# Nanobody contacts with a Mycoplasmatota ABM domain

The target is an ABM domain-containing protein from Mycoplasmatota, and the sequence used may be a single domain of it. The binding site spans helices, strands and loops. The binder is a 116-residue nanobody (VHH), numbered sequentially along its chain rather than by an antibody scheme.

Target sequence: MYVTTRVLKMEKGHKDSFITRFNQPFVLQSFDGFVKREVLIDERNKSYDLYRISVYFESRQAYINWEGSETHKAMHQNPNGHKKEMPGLIEASRETFHELVTLYKNE

Starting nanobody: QVQLQESGGGLVQAGGSLRLSCAASGNISSSYYMGWYRQAPGKEREFVAGIRGSEGYYADSVKGRFTISRDNAKNTVYLQMNSLKPEDTAVYYCAAIDVELLTIYWGQGTQVTVSS

The predicted pose of the binder on its target:
């Protein structure tokens, strides 16, 4: 699998909002080659929460097909719309990985 | 939460025009993507036009005939459809996407029927 991750450093107090918003329909939910979205939180720091939002694709080509989709192109056509306006966001970064190994619990 | 309501569909003769509206309720900003999609019977839902900010993006099949526009004061997006063809017959859906979290909201759809 091909995995794209956003890492968000957020002010405290946004967890419940994120739970609600990430449980809404996701634009990729019916896209061919989308596998899953996973949202993880680390609350141990007293000043902020750290989130990892990972989108899993069957392949790198599936991710490239998403970037080449008309919806994706239309969303990114106006550069001024990408100023960072998420309330409570301290810092954001991205990571990209290929899945190497996964082991599941025996049934 | 965002709710979308389409209007302006109907029956029109080929070569005619229609204007679709999509009114958004809830906390929508100009940073939301708004788009029009359509689904003909027996076909998959397809992209028609989308807008984020001031400029529209169009599917090749509608370029030059359809224009998407936005009134931020009314939280409304419009699709002006000119030179309509029978092939444009479909249910037209409005969508809004939060580009930060990629959450998508759909309207209920409005029927457009283009007769020969």
């Amino acid at each position: 699998m091909y995995v794209t991750t956003r890492v968000l450093k957020m002010e405290k107090g946004h967890k419940d909002s994120f739970i609600t918003r990430f449980n809404q329909p996701f634009v990729l939910q019916s896209f061919d080659g989308f596998v899953k979205r996973e949202v993880l939180i680390d609350e141990r720091n007293k000043s902020y929460d750290l989130y990892r939002i990972s989108v899993y694709f069957e392949s790198r080509q599936a991710y490239i097909n998403w970037e080449g989709s008309e919806t994706h192109k239309a969303m990114h056509q106006n550069p001024n719309g990408h100023k960072k306006e998420m309330p409570g966001l301290i810092e954001a970064s991205r990571e990209t990985f290929h899945e190497l190994v996964t082991l599941y619990k025996n049934e | 939460q965002v709710q979308l309501q389409e209007s302006g569909g109907g029956l029109v003769q080929a070569g005619g025009s229609l204007r679709l509206s999509c009114a958004a309720s809830g906390n929508i900003s100009s940073s939301y993507y708004m788009g029009w999609y359509r689904q003909a019977p027996g076909k998959e839902r397809e992209f028609v036009a989308g807008i984020r900010g001031s400029e529209g993006y169009y599917a090749d099949s509608v370029k030059g005939r359809f224009t998407i526009s936005r009134d931020n004061a009314k939280n409304t997006v419009y699709l002006q459809m000119n030179s309509l063809k029978p092939e444009d017959t479909a249910v037209y859906y409005c969508a809004a996407i939060d580009v930060e979290l990629l959450t998508i909201y759909w309207g209920q759809g409005t029927q457009v029927t283009v007769s020969s």

All structures and outcomes here are computed, not measured. Every mutation is in the nanobody, and each mutant is compared with the parent, the best design up to that point.

## The CDR3 tip and its neighbours

The first mutant is L101F+L102E. L101 lies against target R21 and F22, and L102 against target F26, V27 and M75. Here the pair keeps predicted binding steady, and the parent stays. F101 additionally reaches target F18 and M86, while E102 gives up V27 and M75 packing but keeps its backbone hydrogen bond to V27. A gain may be offsetting a loss.

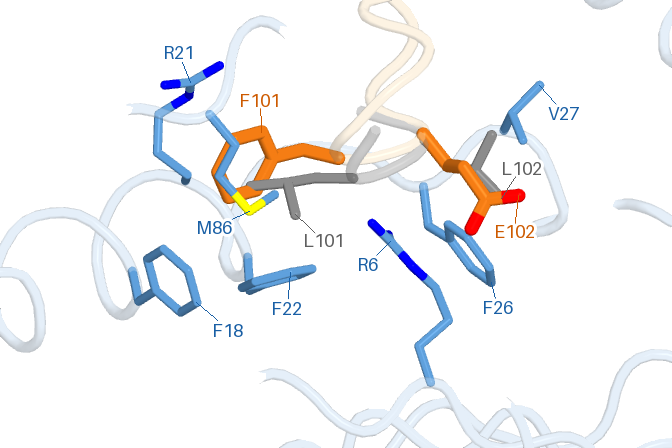
L101F+L102E near target F18, F22, F26 and V27, with old side chains gray, new ones orange and target residues blue. These views use one predicted model apiece and draw its polar contacts as dashes; the text goes by what most predictions agree on, which may be fewer bonds.

G53V+L101F combines the same phenylalanine with a change at CDR2 G53, which grazes target N78. For this variant, the interface is predicted to bind better, and it becomes the parent. V53 only brushes target N78 and H82, whereas F101 again adds F18 and M86. The larger ring plausibly fills this hydrophobic patch more fully, although V53 may contribute.

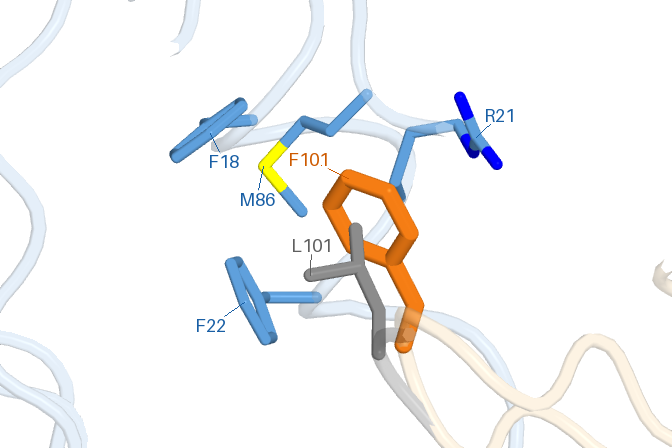
L101F with target F18, R21, F22 and M86.

F101L+I104V restores the leucine and shortens I104, which rests on target P25 and V27. The computed effect is detrimental. L101 loses target F18, while V104 keeps its contacts and adds F26. This fits a preference for an aromatic residue at 101, without isolating it.

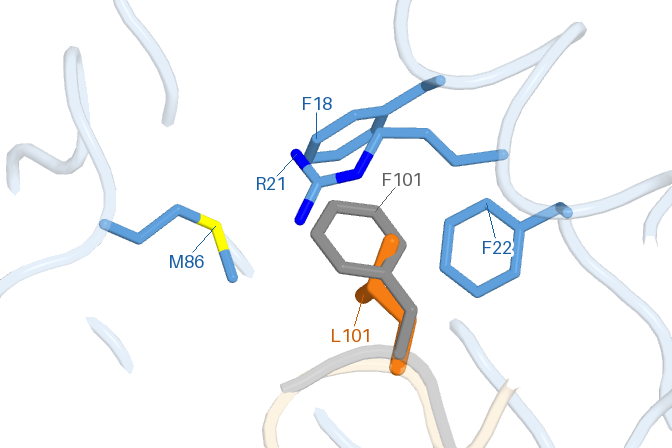
F101L with target F18, R21, F22 and M86.

E100N+F101E alters both that ring and E100, which forms a salt bridge with target R6. Predicted binding is far weaker than the parent's. No reliable pose emerges. Removing the ion pair and putting a charge into the hydrophobic patch could both be costly.

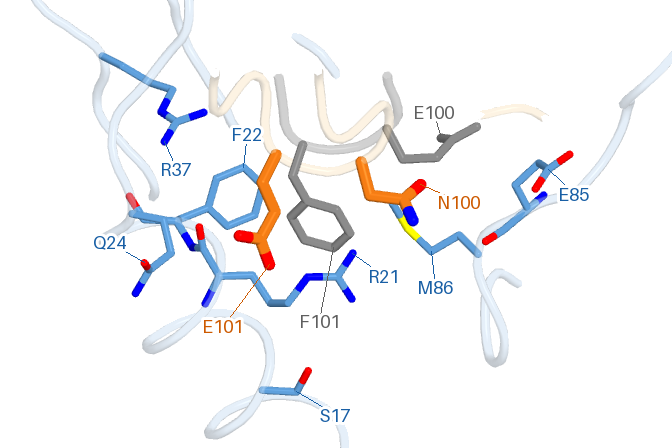
E100N+F101E laid onto the parent's pose, near target R21, F22, R37 and M86.

## CDR2 and the CDR3 segment along the target loop

In E55V+T103S, CDR2 E55 skims target Q77 and N78, while T103 hydrogen-bonds to the backbone of target R21 and touches Q24 and P25. Per the model, the pair probably enhances recognition, and it becomes the parent. S103 keeps the hydrogen bond and Q24, and V55 only grazes Q77. Binder E100 gains target K84, while binder R52 loses its bond to the M75 backbone. These small shifts do not clearly explain the gain.

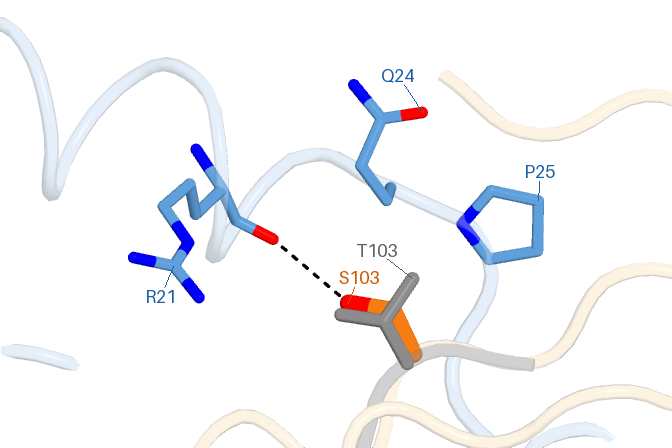
T103S with target R21, Q24 and P25.

D98N+L102E changes the aspartate paired with target R21 and the leucine on target F26, V27 and M75. Here predicted binding holds steady, and the parent stays. N98 loses the salt bridge, and E102 keeps only F26 and the V27 backbone bond. Both losses seem tolerable, perhaps helped by new hydrogen bonds from binder R52 and Y105.

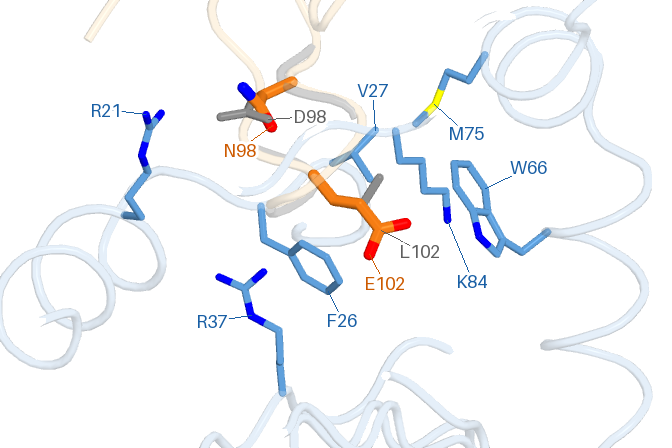
D98N+L102E near target R21, F26, V27 and M75.

G50R+S103G replaces G50, in slight contact with target A74, and S103, bonded to the target R21 backbone. This variant is predicted to bind far worse. R50 reaches A74 and M75, but the pose shifts, and binder Y33, Y37 and F47 lose contacts with that helix. G103 loses the hydrogen bond. The arginine may be too bulky here, so that its new contacts displace established ones.

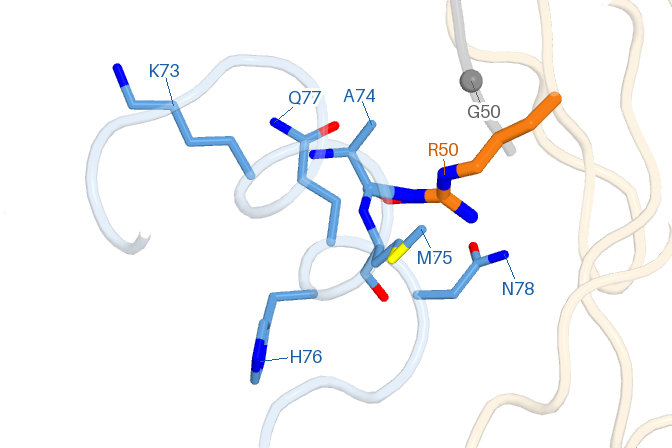
G50R near target K73, A74, M75 and Q77.

L102G+S103Y changes the leucine on target F26, V27 and M75 and the serine beside target R21 and Q24. The computed effect is severely detrimental. The model cannot place the binder with confidence. Glycine may loosen the backbone that pairs with V27, and tyrosine may crowd the adjacent loop.

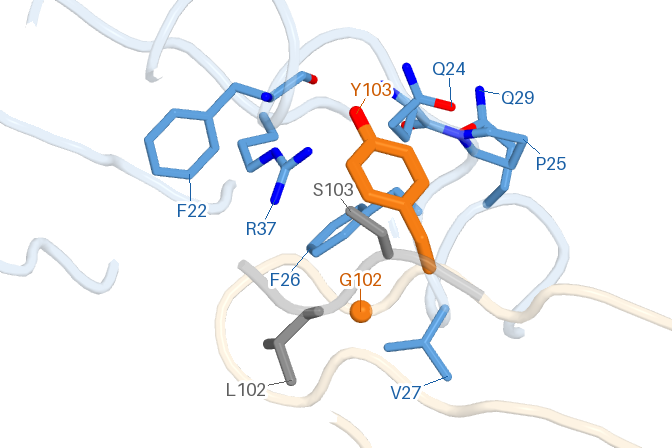
L102G+S103Y laid onto the parent's pose, near target Q24, P25, F26 and V27.

E100V+L102G pairs the same glycine with a change at E100, which contacts target R6, K84 and M86. Predicted binding is much weaker than the parent's. Again there is no dependable pose. Since glutamate at 102 is tolerated, the shared glycine suggests a need for some side chain or backbone restraint there, though it is never tested alone.

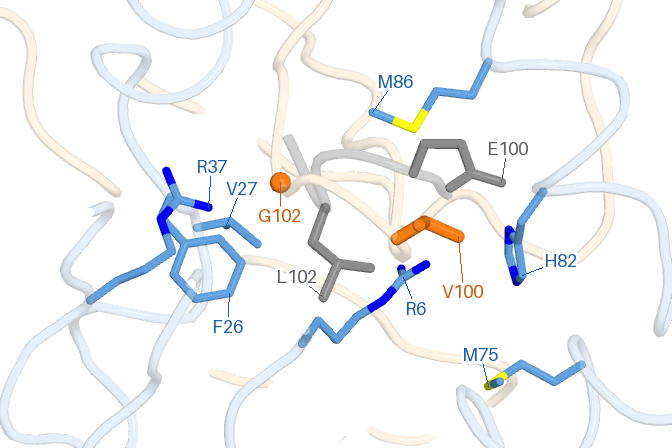
E100V+L102G near target R6, F26, V27 and M86.

## The rim and the CDR3 flanks

A59W+Y105W enlarges A59, which scarcely meets target E70, and Y105, which lies on target Q24. Per the model, recognition probably remains intact, and the parent is kept. W59 now rests on E70, and W105 retains Q24. These positions appear to have room for bulk but gain little from it.

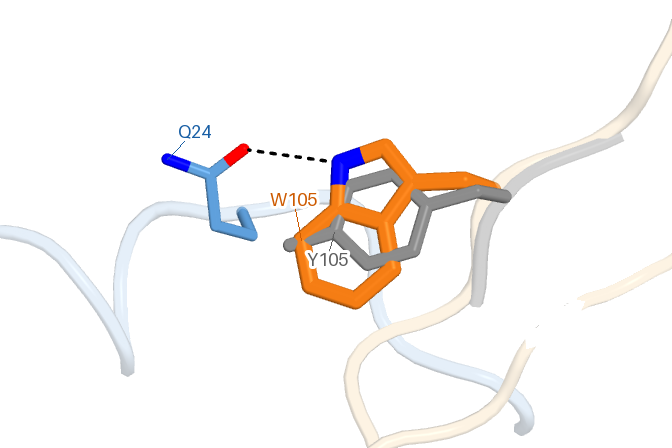
Y105W with target Q24.

V55L+D98E lengthens V55, at the edge of target Q77, and D98, the partner of target R21. Here predicted binding is essentially unchanged, and the parent stays. L55 remains marginal and E98 preserves the salt bridge, probably because the flexible arginine accommodates either acid.

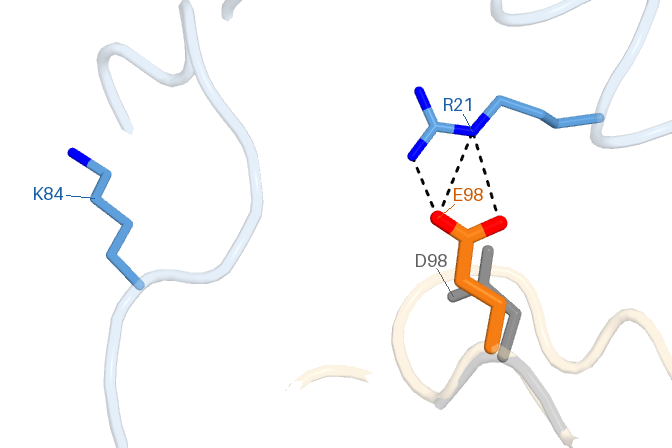
D98E with target R21 and K84.

S31T+I97Y changes CDR1 S31, which has no stable target contact, and I97, which sits against target V27 and M75. The interface is predicted to bind far worse. No trustworthy pose is found. Tyrosine overfilling the space between V27 and M75 is the likelier cause.

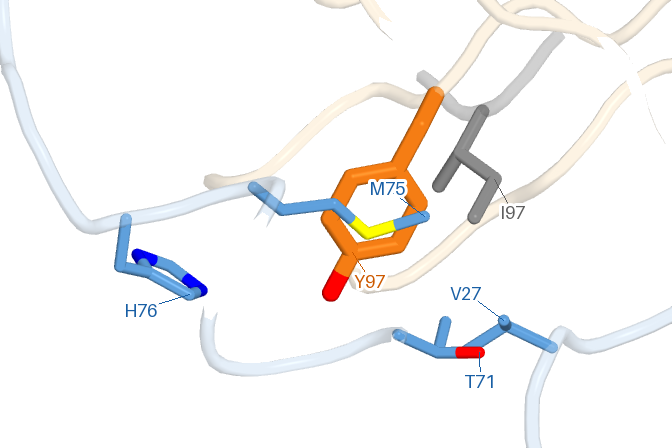
I97Y near target V27, T71, M75 and H76.

E100L+F101W replaces the glutamate paired with target R6 and the ring on target F18, R21, F22 and M86. The computed effect is inconsequential, and the parent is retained. L100 keeps only M86, while W101 covers the same patch but loses the backbone bond to target R37. The R6 salt bridge thus seems dispensable in this setting, so its loss alone is unlikely to explain the earlier E100N and E100V results.

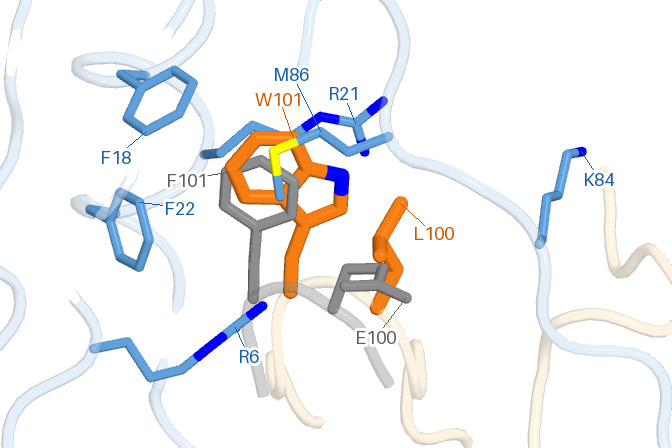
E100L+F101W with target R6, F18, F22 and M86.

R52G+I97L changes R52, now only loosely touching target M75, H82 and K84, together with the isoleucine on target V27 and M75. Predicted binding is far weaker than the parent's. L97 keeps both partners, and G52 grazes target N78 and N80. The contacts do not account for so large a drop; altered shape at 97 or a looser CDR2 could be responsible.

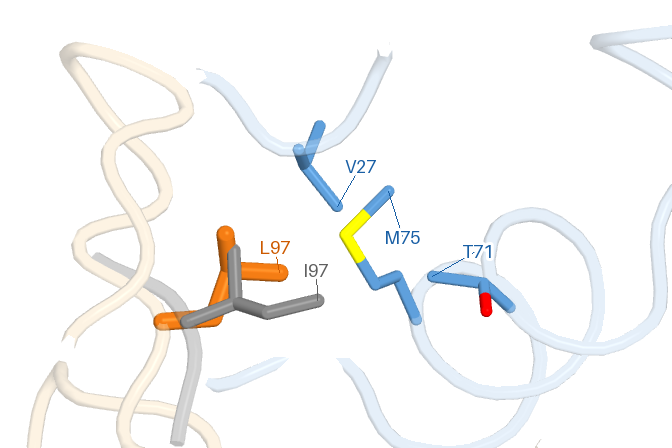
I97L with target V27, T71 and M75.

## CDR1 and CDR2 against the target helix

Y57F+D98E removes the hydroxyl from Y57, which lies along target E70, K73, A74 and Q77, and again lengthens the partner of target R21. Per the model, this probably impairs recognition severely. F57 keeps only A74 and Q77, while E98 retains the salt bridge. D98E was tolerated earlier, which points toward Y57F or the combination.

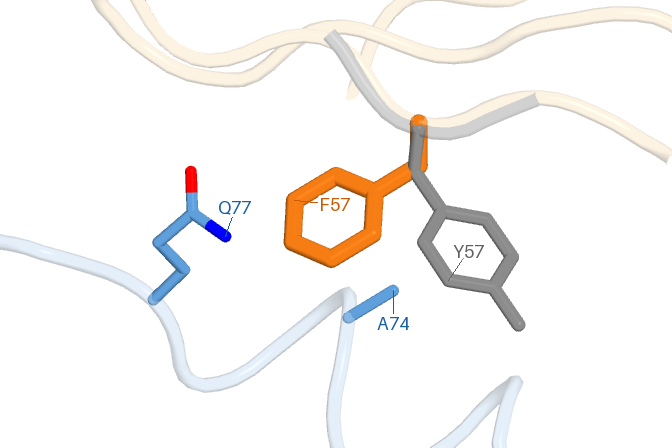
Y57F near target A74 and Q77, with the parent laid onto the new pose.

Y57F+Y105N repeats that mutation and replaces the tyrosine on target Q24. Here the pair lowers predicted binding. N105 makes no lasting contact, but F57 keeps all four helix partners, so lost packing at 57 cannot explain both results. The hydroxyl may simply suit the polar surroundings of target E70 and K73.

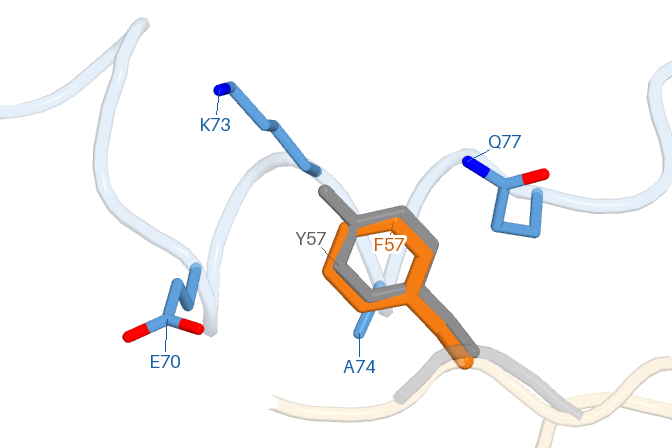
Y57F with target E70, K73, A74 and Q77.

Y33L+L102H changes Y33, on target A74 and M75, and L102, on target F26, V27 and M75. This variant is predicted to bind worse. L33 keeps both partners, and H102 loses V27 packing but keeps the backbone bond. Because E102 loses more packing without a clear penalty, the smaller residue at 33 or the histidine ring's fit may be the cause.

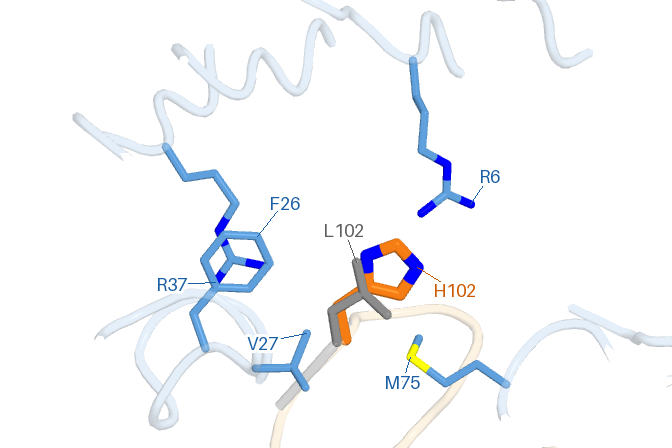
L102H near target F26, V27 and M75.

S31N+Y58D alters two residues with no persistent target contact. The computed effect is detrimental. N31 just reaches target K84 and E85, and D58 stays clear of the target. The contacts offer no explanation, though Y58 may support the nanobody's own structure.

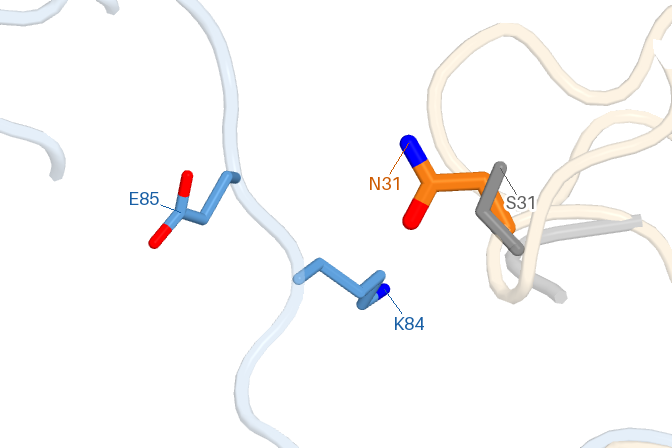
S31N with target K84 and E85.

## The assembled interface

The best design carries G53V+E55V+L101F+T103S. It is predicted to bind better than the starting nanobody, with a confidently modelled interface.

Final nanobody: QVQLQESGGGLVQAGGSLRLSCAASGNISSSYYMGWYRQAPGKEREFVAGIRVSVGYYADSVKGRFTISRDNAKNTVYLQMNSLKPEDTAVYYCAAIDVEFLSIYWGQGTQVTVSS

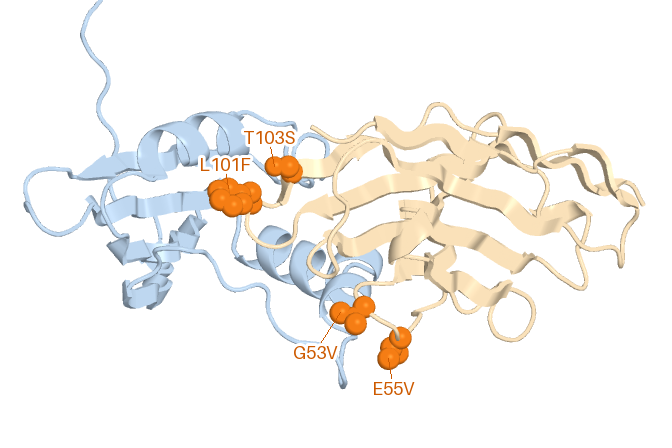
The final complex, with the target pale blue, the nanobody pale orange and side chains that differ from the start shown as orange spheres.

With every mutation tested in a pair, single-position preferences are inferences. The predictions favor a CDR3 with an aromatic residue at 101 on target F18, F22 and M86, isoleucine at 97 against target V27 and M75, and backbone hydrogen bonds from 102 and 104 to target V27 and P25. Position 102 accepts leucine or glutamate, and 103 suits a small hydroxyl side chain directed at the target R21 backbone. The salt bridges from binder 98 and 100 to target R21 and R6 each appear negotiable.

Along the target helix from E70 to M75, the predictions favor keeping binder Y33, Y57 and the framework contacts Y37 and F47, with R52 and Y58 left in place and valines at 53 and 55. They disfavor bulk at 50, 97 or 103, a negative charge at 101, glycine at 52, 102 or 103, and loss of the Y57 hydroxyl.